How can one binder surface cover exposed aromatic rings while also accommodating the charged groups around them? That is the problem posed by this site on a bacterial polymerase nucleotidyl transferase domain-containing protein, where a helix displays tyrosines and a phenylalanine among glutamates, next to loops of mixed charge.

Target sequence: MKKNKILMMIKNSVKSIDPSAIVILFGSYARGDNKKESDIDLLILLNKDSVSRNDEKQIKYPLYEIEFEIGKIISPIVLTLKDWTSKHKITPFYENVTQEGIIL

Starting binder, a nanobody (VHH) of 119 residues: QLQLVESGGGLVQAGGSLRLSCTASGRPERMGWFRQGPGKEREFVALILWEGGTEYYADSVKGRFTISRDNAKNTLYLQMNSLKSEDTAVYYCAALVSDRVTGRSATYWGKGTRVTVSS

Backbone model:
Amino acid sequence: MKKNKILMMIKNSVKSIDPSAIVILFGSYARGDNKKESDIDLLILLNKDSVSRNDEKQIKYPLYEIEFEIGKIISPIVLTLKDWTSKHKITPFYENVTQEGIIL
Amino acid sequence: QLQLVESGGGLVQAGGSLRLSCTASGRPERMGWFRQGPGKEREFVALILWEGGTEYYADSVKGRFTISRDNAKNTLYLQMNSLKSEDTAVYYCAALVSDRVTGRSATYWGKGTRVTVSS
Repeated sequence: MKKNKILMMIKNSVKSIDPSAIVILFGSYARGDNKKESDIDLLILLNKDSVSRNDEKQIKYPLYEIEFEIGKIISPIVLTLKDWTSKHKITPFYENVTQEGIIL
Repeated sequence: QLQLVESGGGLVQAGGSLRLSCTASGRPERMGWFRQGPGKEREFVALILWEGGTEYYADSVKGRFTISRDNAKNTLYLQMNSLKSEDTAVYYCAALVSDRVTGRSATYWGKGTRVTVSS
């Protein structure tokens, strides 16, 4: 299955649950360095004050269904945009995603 | 390679029940059930997350089907109750395997087991 089709499936799944969410591909798939990486790393930013357990389930569980179709592990991290641009801004993770991430 | 062996398919009357089984030759990260009806694309039925054992179902089967597993036997089950003619399909077991050493993953599919629901 082609990379573009996989990324579109992921984007559509998340946007169908929350159209305002920002979906960022990062890690080896974003860099194009897939020597041994099998996981698709996602950062999903919600436009709300906090992430509830139900918010996380609603976003993540449909992605687990997609894993079977594509034969790859999807590793989603769900945060609020607020926390991302404040609490996480000073972290090495923020720097890495900002440098190499691709908004889907 | 991981091998998946489904069983338990057959002919059943509408309103009846059937239990499918799938035995894996290894230890997968994820397991689930999919089905393909006549002239249709393969569709998701249910999955179980290995961590925590959380179950997730397609809307069309919620409340009627129950997925479960026996980790000691590496066996996945699908209990199907209140069967309808629209449940007629070949049911496929699926397993997602991740190699922690190489970081590679792949989905393995069973050969399928046929379920026919007659009116």

All structures and outcomes here are computed rather than measured, and may not reflect real binding. Numbering is sequential along each chain, not by an antibody scheme.

At the start, binder residues R30, F34, L47, A94, L96 and T107 surround target F68, while binder T54 and Y56 rest against target Y61. Each mutant is made from, and compared with, the running best, initially this starting design.

Problem: What do R30→Y and S98→Y together do to affinity for the target?

Solution: They lower predicted affinity sharply. Binder R30 forms a salt bridge with target E67 and lies against F68, while binder S98 only grazes target I73. With both tyrosines, the binder cannot be placed reliably. Losing the charge pair may contribute, but this mutant cannot separate the replacements. Neither is kept.

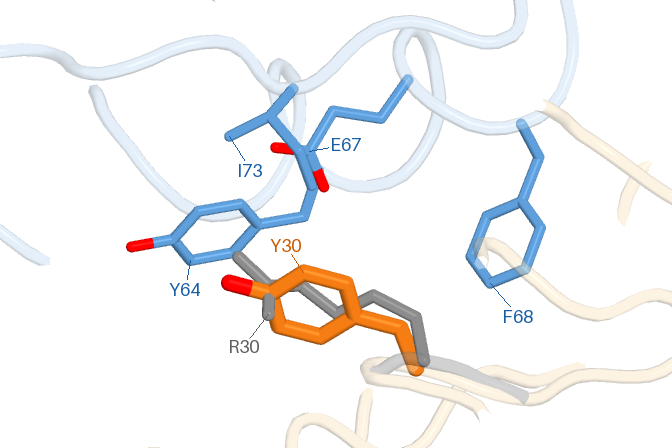
R30→Y overlaid on the earlier pose, with the old side chain gray, the new one orange, and target Y64, E67, F68 and I73 blue. Dashes in these pictures mark polar contacts in a single prediction; only those that persist from model to model count as bonds in the text.

Problem: Does S98→R weaken or strengthen binding?

Solution: It is predicted to strengthen it. Where serine only brushes target I73, the long, positive arginine reaches target D39 and forms a salt bridge, the likely source of the gain. Binder R30 also picks up contact with target Y64. This mutant becomes the running best.

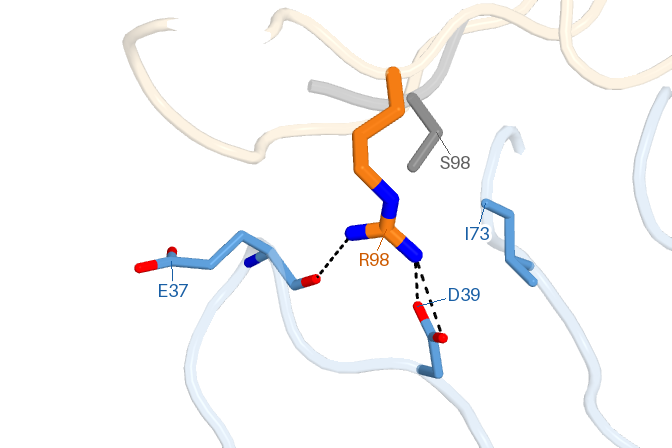
S98→R with target E37, D39 and I73.

Problem: Is binding worse or better with R98→Y?

Solution: Far worse, by prediction. Neutral tyrosine cannot reproduce the salt bridge to target D39, and no dependable pose emerges. Tyrosine here is thus enough to unsettle the modelled complex even with binder R30 intact. R98 stays.

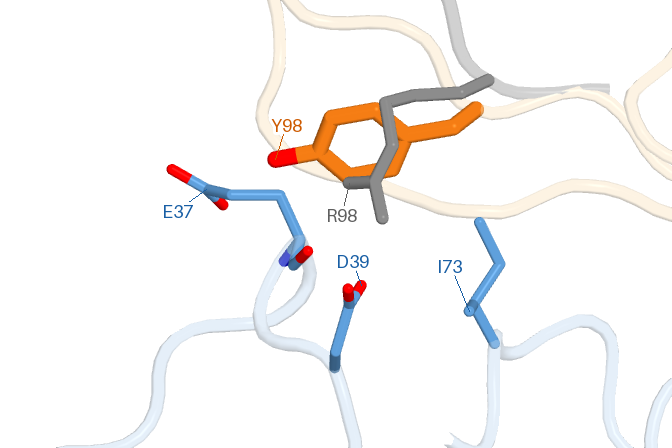
R98→Y overlaid on the earlier pose, with target E37, D39 and I73.

Problem: Classify the effect of L96→Y on affinity: enhancing, neutral or detrimental?

Solution: Strongly detrimental, as computed. Binder L96 nestles against target E67, F68, G71 and I73, where the helix gives way to a loop. With tyrosine, the binder's placement becomes uncertain, perhaps because the larger, rigid ring does not fit. Leucine is retained.

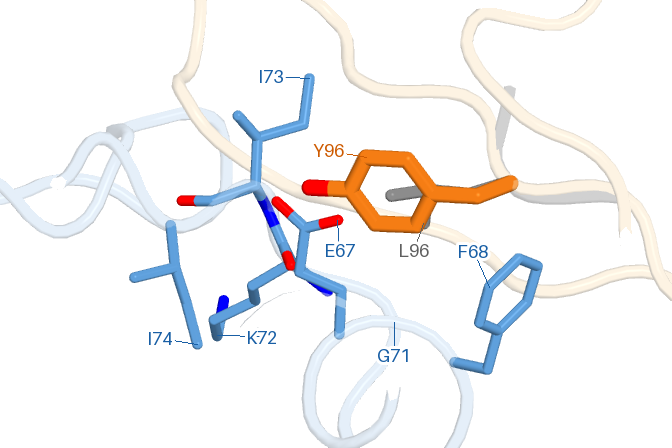
L96→Y overlaid on the earlier pose, with target residues including E67, F68, G71 and I73.

Problem: What happens to binding in the R30→K mutant?

Solution: It is expected to go up. Lysine preserves arginine's salt bridge to target E67 and its contacts with Y64 and F68, and also packs against E67. The slimmer cation may fit more closely, although binder E29 loses touch with target I73. K30 joins R98 in the running best.

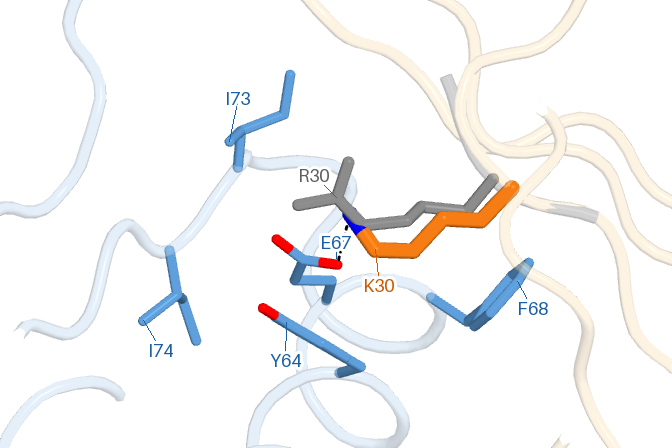
R30→K with target Y64, E67, F68, I73 and I74.

Problem: Say what T107→I does to affinity.

Solution: It greatly lowers predicted affinity. Binder T107 both rests on target F68 and hydrogen-bonds to its backbone. Isoleucine touches target F68 and G71 but has no hydroxyl for that bond, a plausible cause of the drop. Binder L47 also leaves target F68, while it and binder L49 gain contact with target Y61. T107 stays.

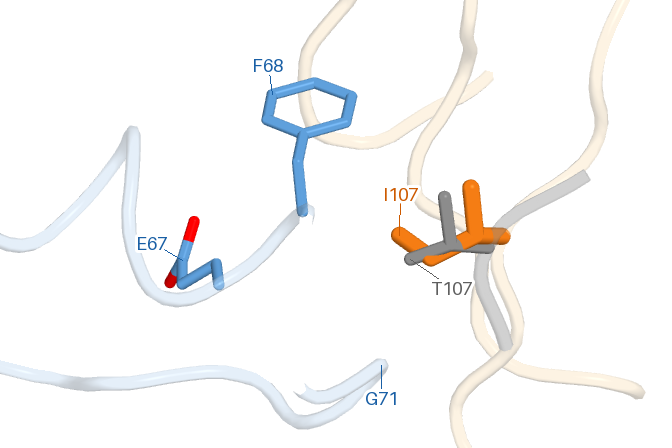
T107→I with target E67, F68 and G71.

Problem: Does A106→S weaken or strengthen binding?

Solution: Neither; modelled binding is about steady. Alanine and serine alike only skim target G71, so the added hydroxyl apparently finds nothing useful to do. The running best keeps alanine.

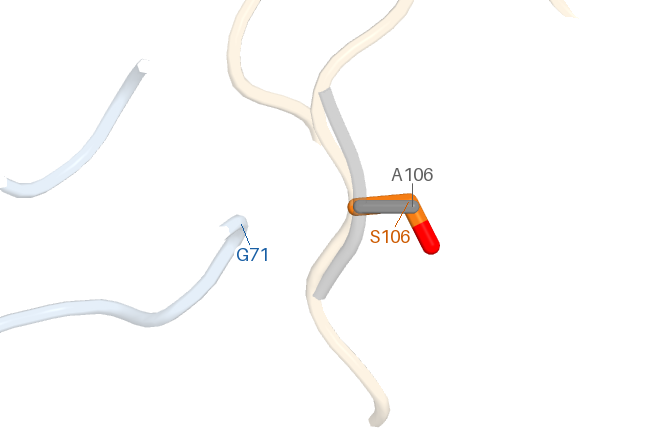
A106→S with target G71.

Problem: Is binding worse or better with T107→H?

Solution: It is predicted to be much worse. Histidine contacts target G71 but gives up threonine's packing and backbone hydrogen bond with target F68. Binder L96 loses target G71, and binder R104 moves from target K36 into a salt bridge with E37, which evidently does not compensate. As with isoleucine, the result suggests that a small hydroxyl-bearing side chain suits this spot. Threonine remains.

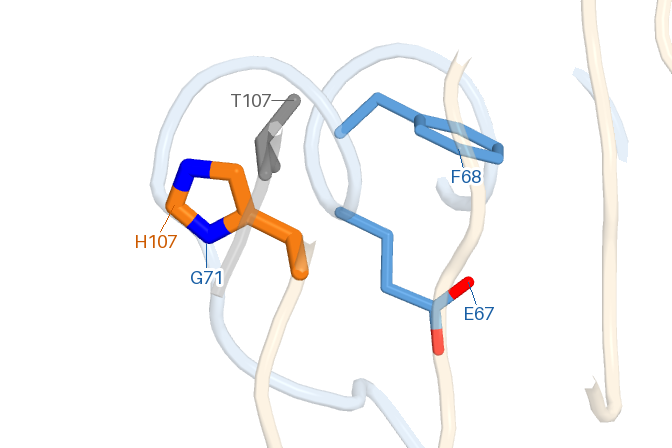
T107→H with target E67, F68 and G71.

Problem: Is L96→N enhancing, neutral or detrimental for affinity?

Solution: Highly detrimental, in the prediction. Leucine covers target E67, F68 and G71, whereas the polar asparagine yields no trustworthy pose. Taken with the tyrosine result, this suggests that the position needs both a nonpolar surface and a suitable shape. L96 stays.

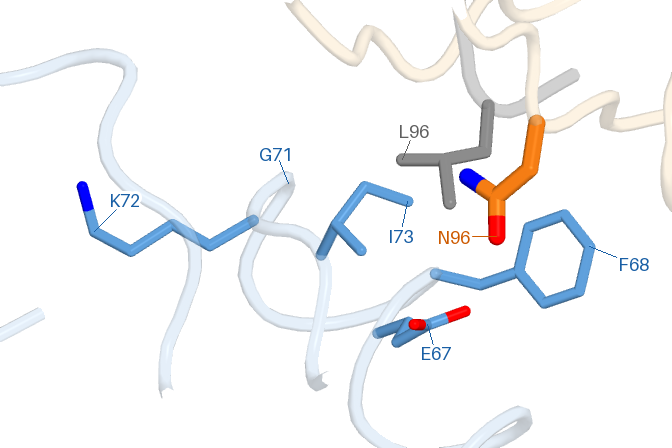
L96→N with target E67, F68, G71, K72 and I73.

Problem: What happens to binding in the R98→V mutant?

Solution: Expected binding falls steeply. Arginine pairs with target D39 and leans on I73; short, uncharged valine leaves the complex poorly defined. Lost charge is probably only part of the reason, since serine here still supports a pose. The binder loop may also tolerate hydrophobic side chains poorly at this position. Arginine is kept.

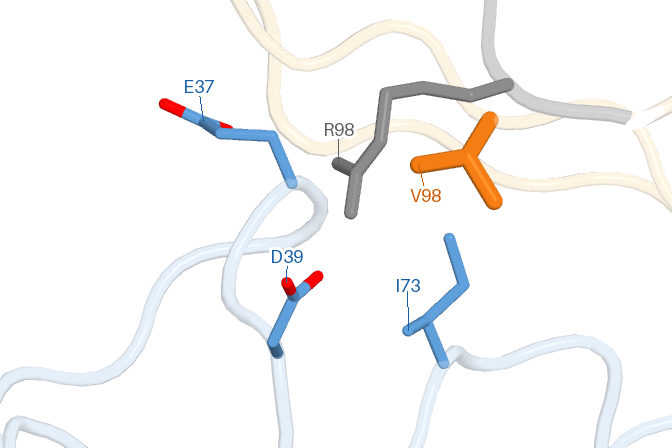
R98→V overlaid on the earlier pose, with target E37, D39 and I73.

Problem: What does T102→L do to affinity?

Solution: It lowers computed affinity. Threonine has a marginal contact with target E37, and leucine has no consistent partner. Binder R104 also loses its packing on target E37 and its close approach to the like-charged K36. The cost may come indirectly, through loop shape, but the contacts do not settle this. T102 stays.

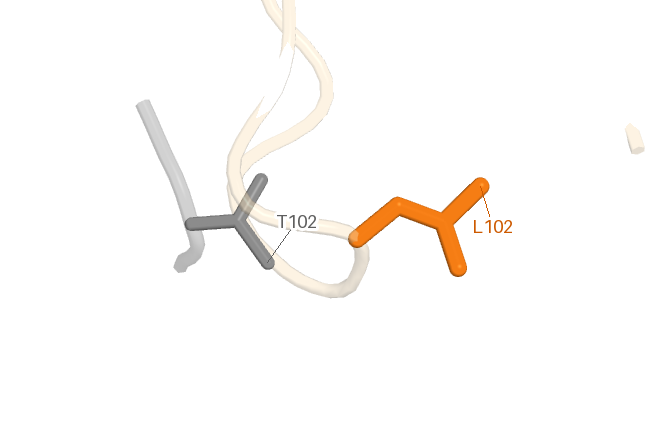
T102→L, with the earlier binder overlaid on the new pose.

Problem: Do K30→F and R104→Y together weaken or strengthen binding?

Solution: They weaken predicted binding severely, leaving no reliable pose. Binder K30 bridges to target E67 and lies along Y64 and F68, while binder R104 rests on target K36 and E37. Phenylalanine cannot supply the salt bridge, but either replacement could be responsible. Both are dropped.

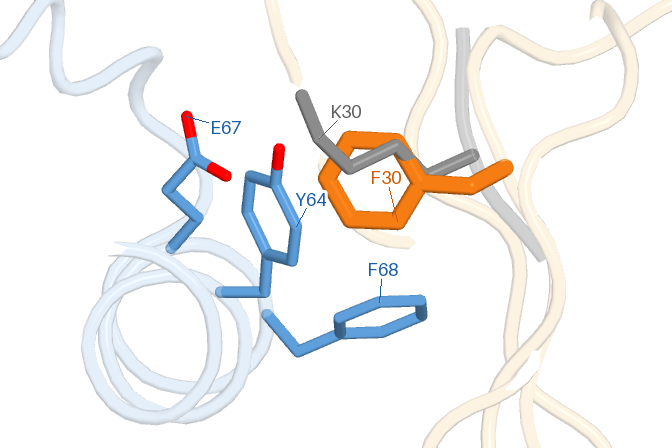
K30→F with target Y64, E67 and F68.

Problem: Is binding worse or better with R104→E?

Solution: Neither; it is predicted to be roughly unchanged. Glutamate removes the positive charge next to target K36 and, like arginine, packs against target K36 and E37. Those neighbours carry opposite charges, so the reversal may simply trade one repulsion for another. R104 remains.

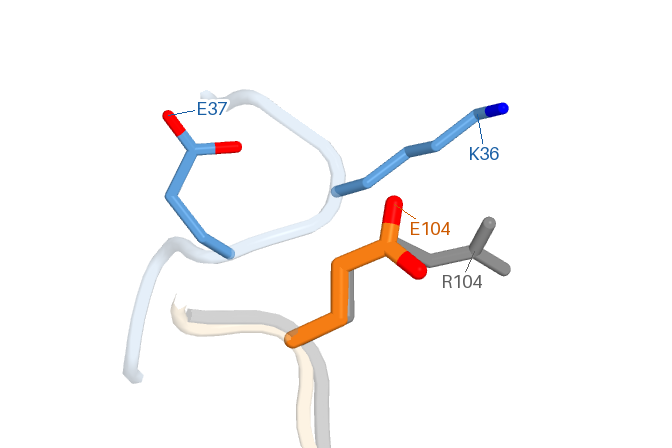
R104→E with target K36 and E37.

Problem: Classify the joint effect of M31→Y and Y56→L: enhancing, neutral or detrimental?

Solution: Very detrimental to modelled affinity. Binder position 31 hardly reaches target F68 before or after. Binder Y56 spans target Y61 and P62, whereas leucine reaches only Y61. Reduced coverage of the helix could matter, as could added bulk at position 31, and the two are not separated. Neither replacement is carried forward.

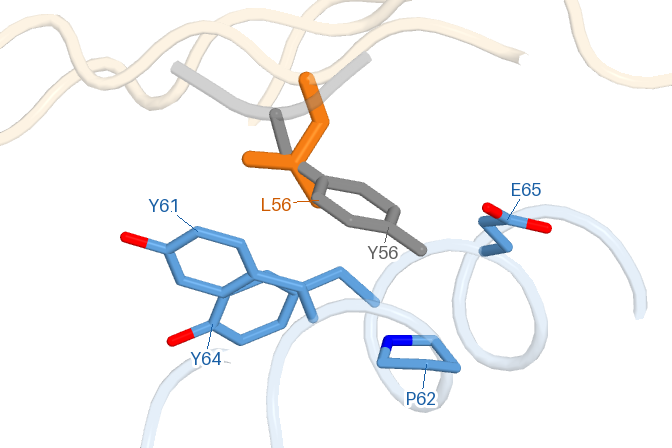
Y56→L with target Y61, P62, Y64 and E65.

Problem: What happens to binding with G52→E and T54→D?

Solution: It is expected to rise. Binder position 52 has no lasting target contact as either residue. Binder D54 retains threonine's packing against target Y61 and adds a hydrogen bond, as suits a carboxylate beside a tyrosine hydroxyl. Binder L47 and L49 also gain contact with that ring. Closer engagement of Y61 is a plausible explanation, though neither replacement is tested alone. Both enter the running best.

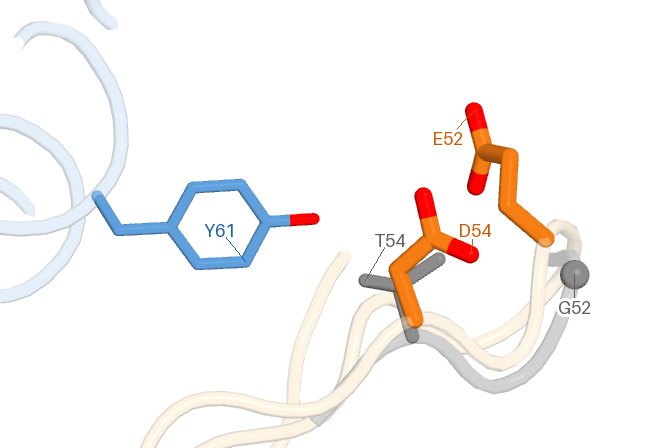
T54→D and G52→E with target Y61.

Problem: Say what M31→W and T102→K do to affinity.

Solution: They lower predicted affinity by a wide margin. Tryptophan, like methionine, scarcely meets target F68, and lysine loses threonine's faint contact with target E37. Binder S105 gains a hydrogen bond to the backbone of target G71, while binder L47 loses target E65. These small shifts do not explain so large a drop. Neither replacement is kept.

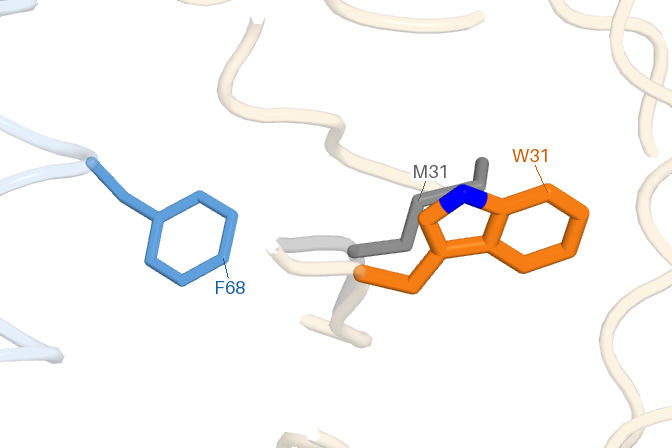
M31→W with target F68.

The best design overall carries R30→K, G52→E, T54→D and S98→R. It is predicted to bind far better than the start, with a confidently modelled interface.

Final sequence: QLQLVESGGGLVQAGGSLRLSCTASGRPEKMGWFRQGPGKEREFVALILWEEGDEYYADSVKGRFTISRDNAKNTLYLQMNSLKSEDTAVYYCAALVRDRVTGRSATYWGKGTRVTVSS

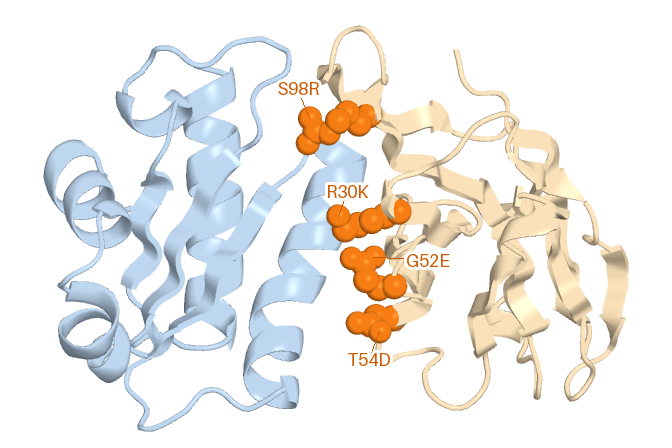
The whole final complex, with the target pale blue, the binder pale orange and side chains that differ from the start as orange spheres.

The predictions favor a binder that covers the target's aromatic helix face and makes polar contacts around it. Binder F34, L47, A94 and L96 enclose target F68, with a medium-sized aliphatic side chain preferred at 96. Binder L47 and L49 cover target Y61 and Y64, binder Y56 spans target Y61 and P62, and binder F44 rests on target E65.

Around this core, they favor lysine at binder position 30 to pair with target E67, arginine at 98 to pair with target D39, and threonine at 107 to bond to the backbone of target F68. Aspartate at 54, bonding to target Y61, is favored in combination with glutamate at 52. Serine at 106 and glutamate at 104 make little difference.

On the binder, the predictions argue against tyrosine or asparagine at 96, tyrosine or valine at 98, isoleucine or histidine at 107, and leucine at 102. Aromatic residues at 30 or 31 and leucine at 56 also warrant caution, although they appear only alongside other replacements.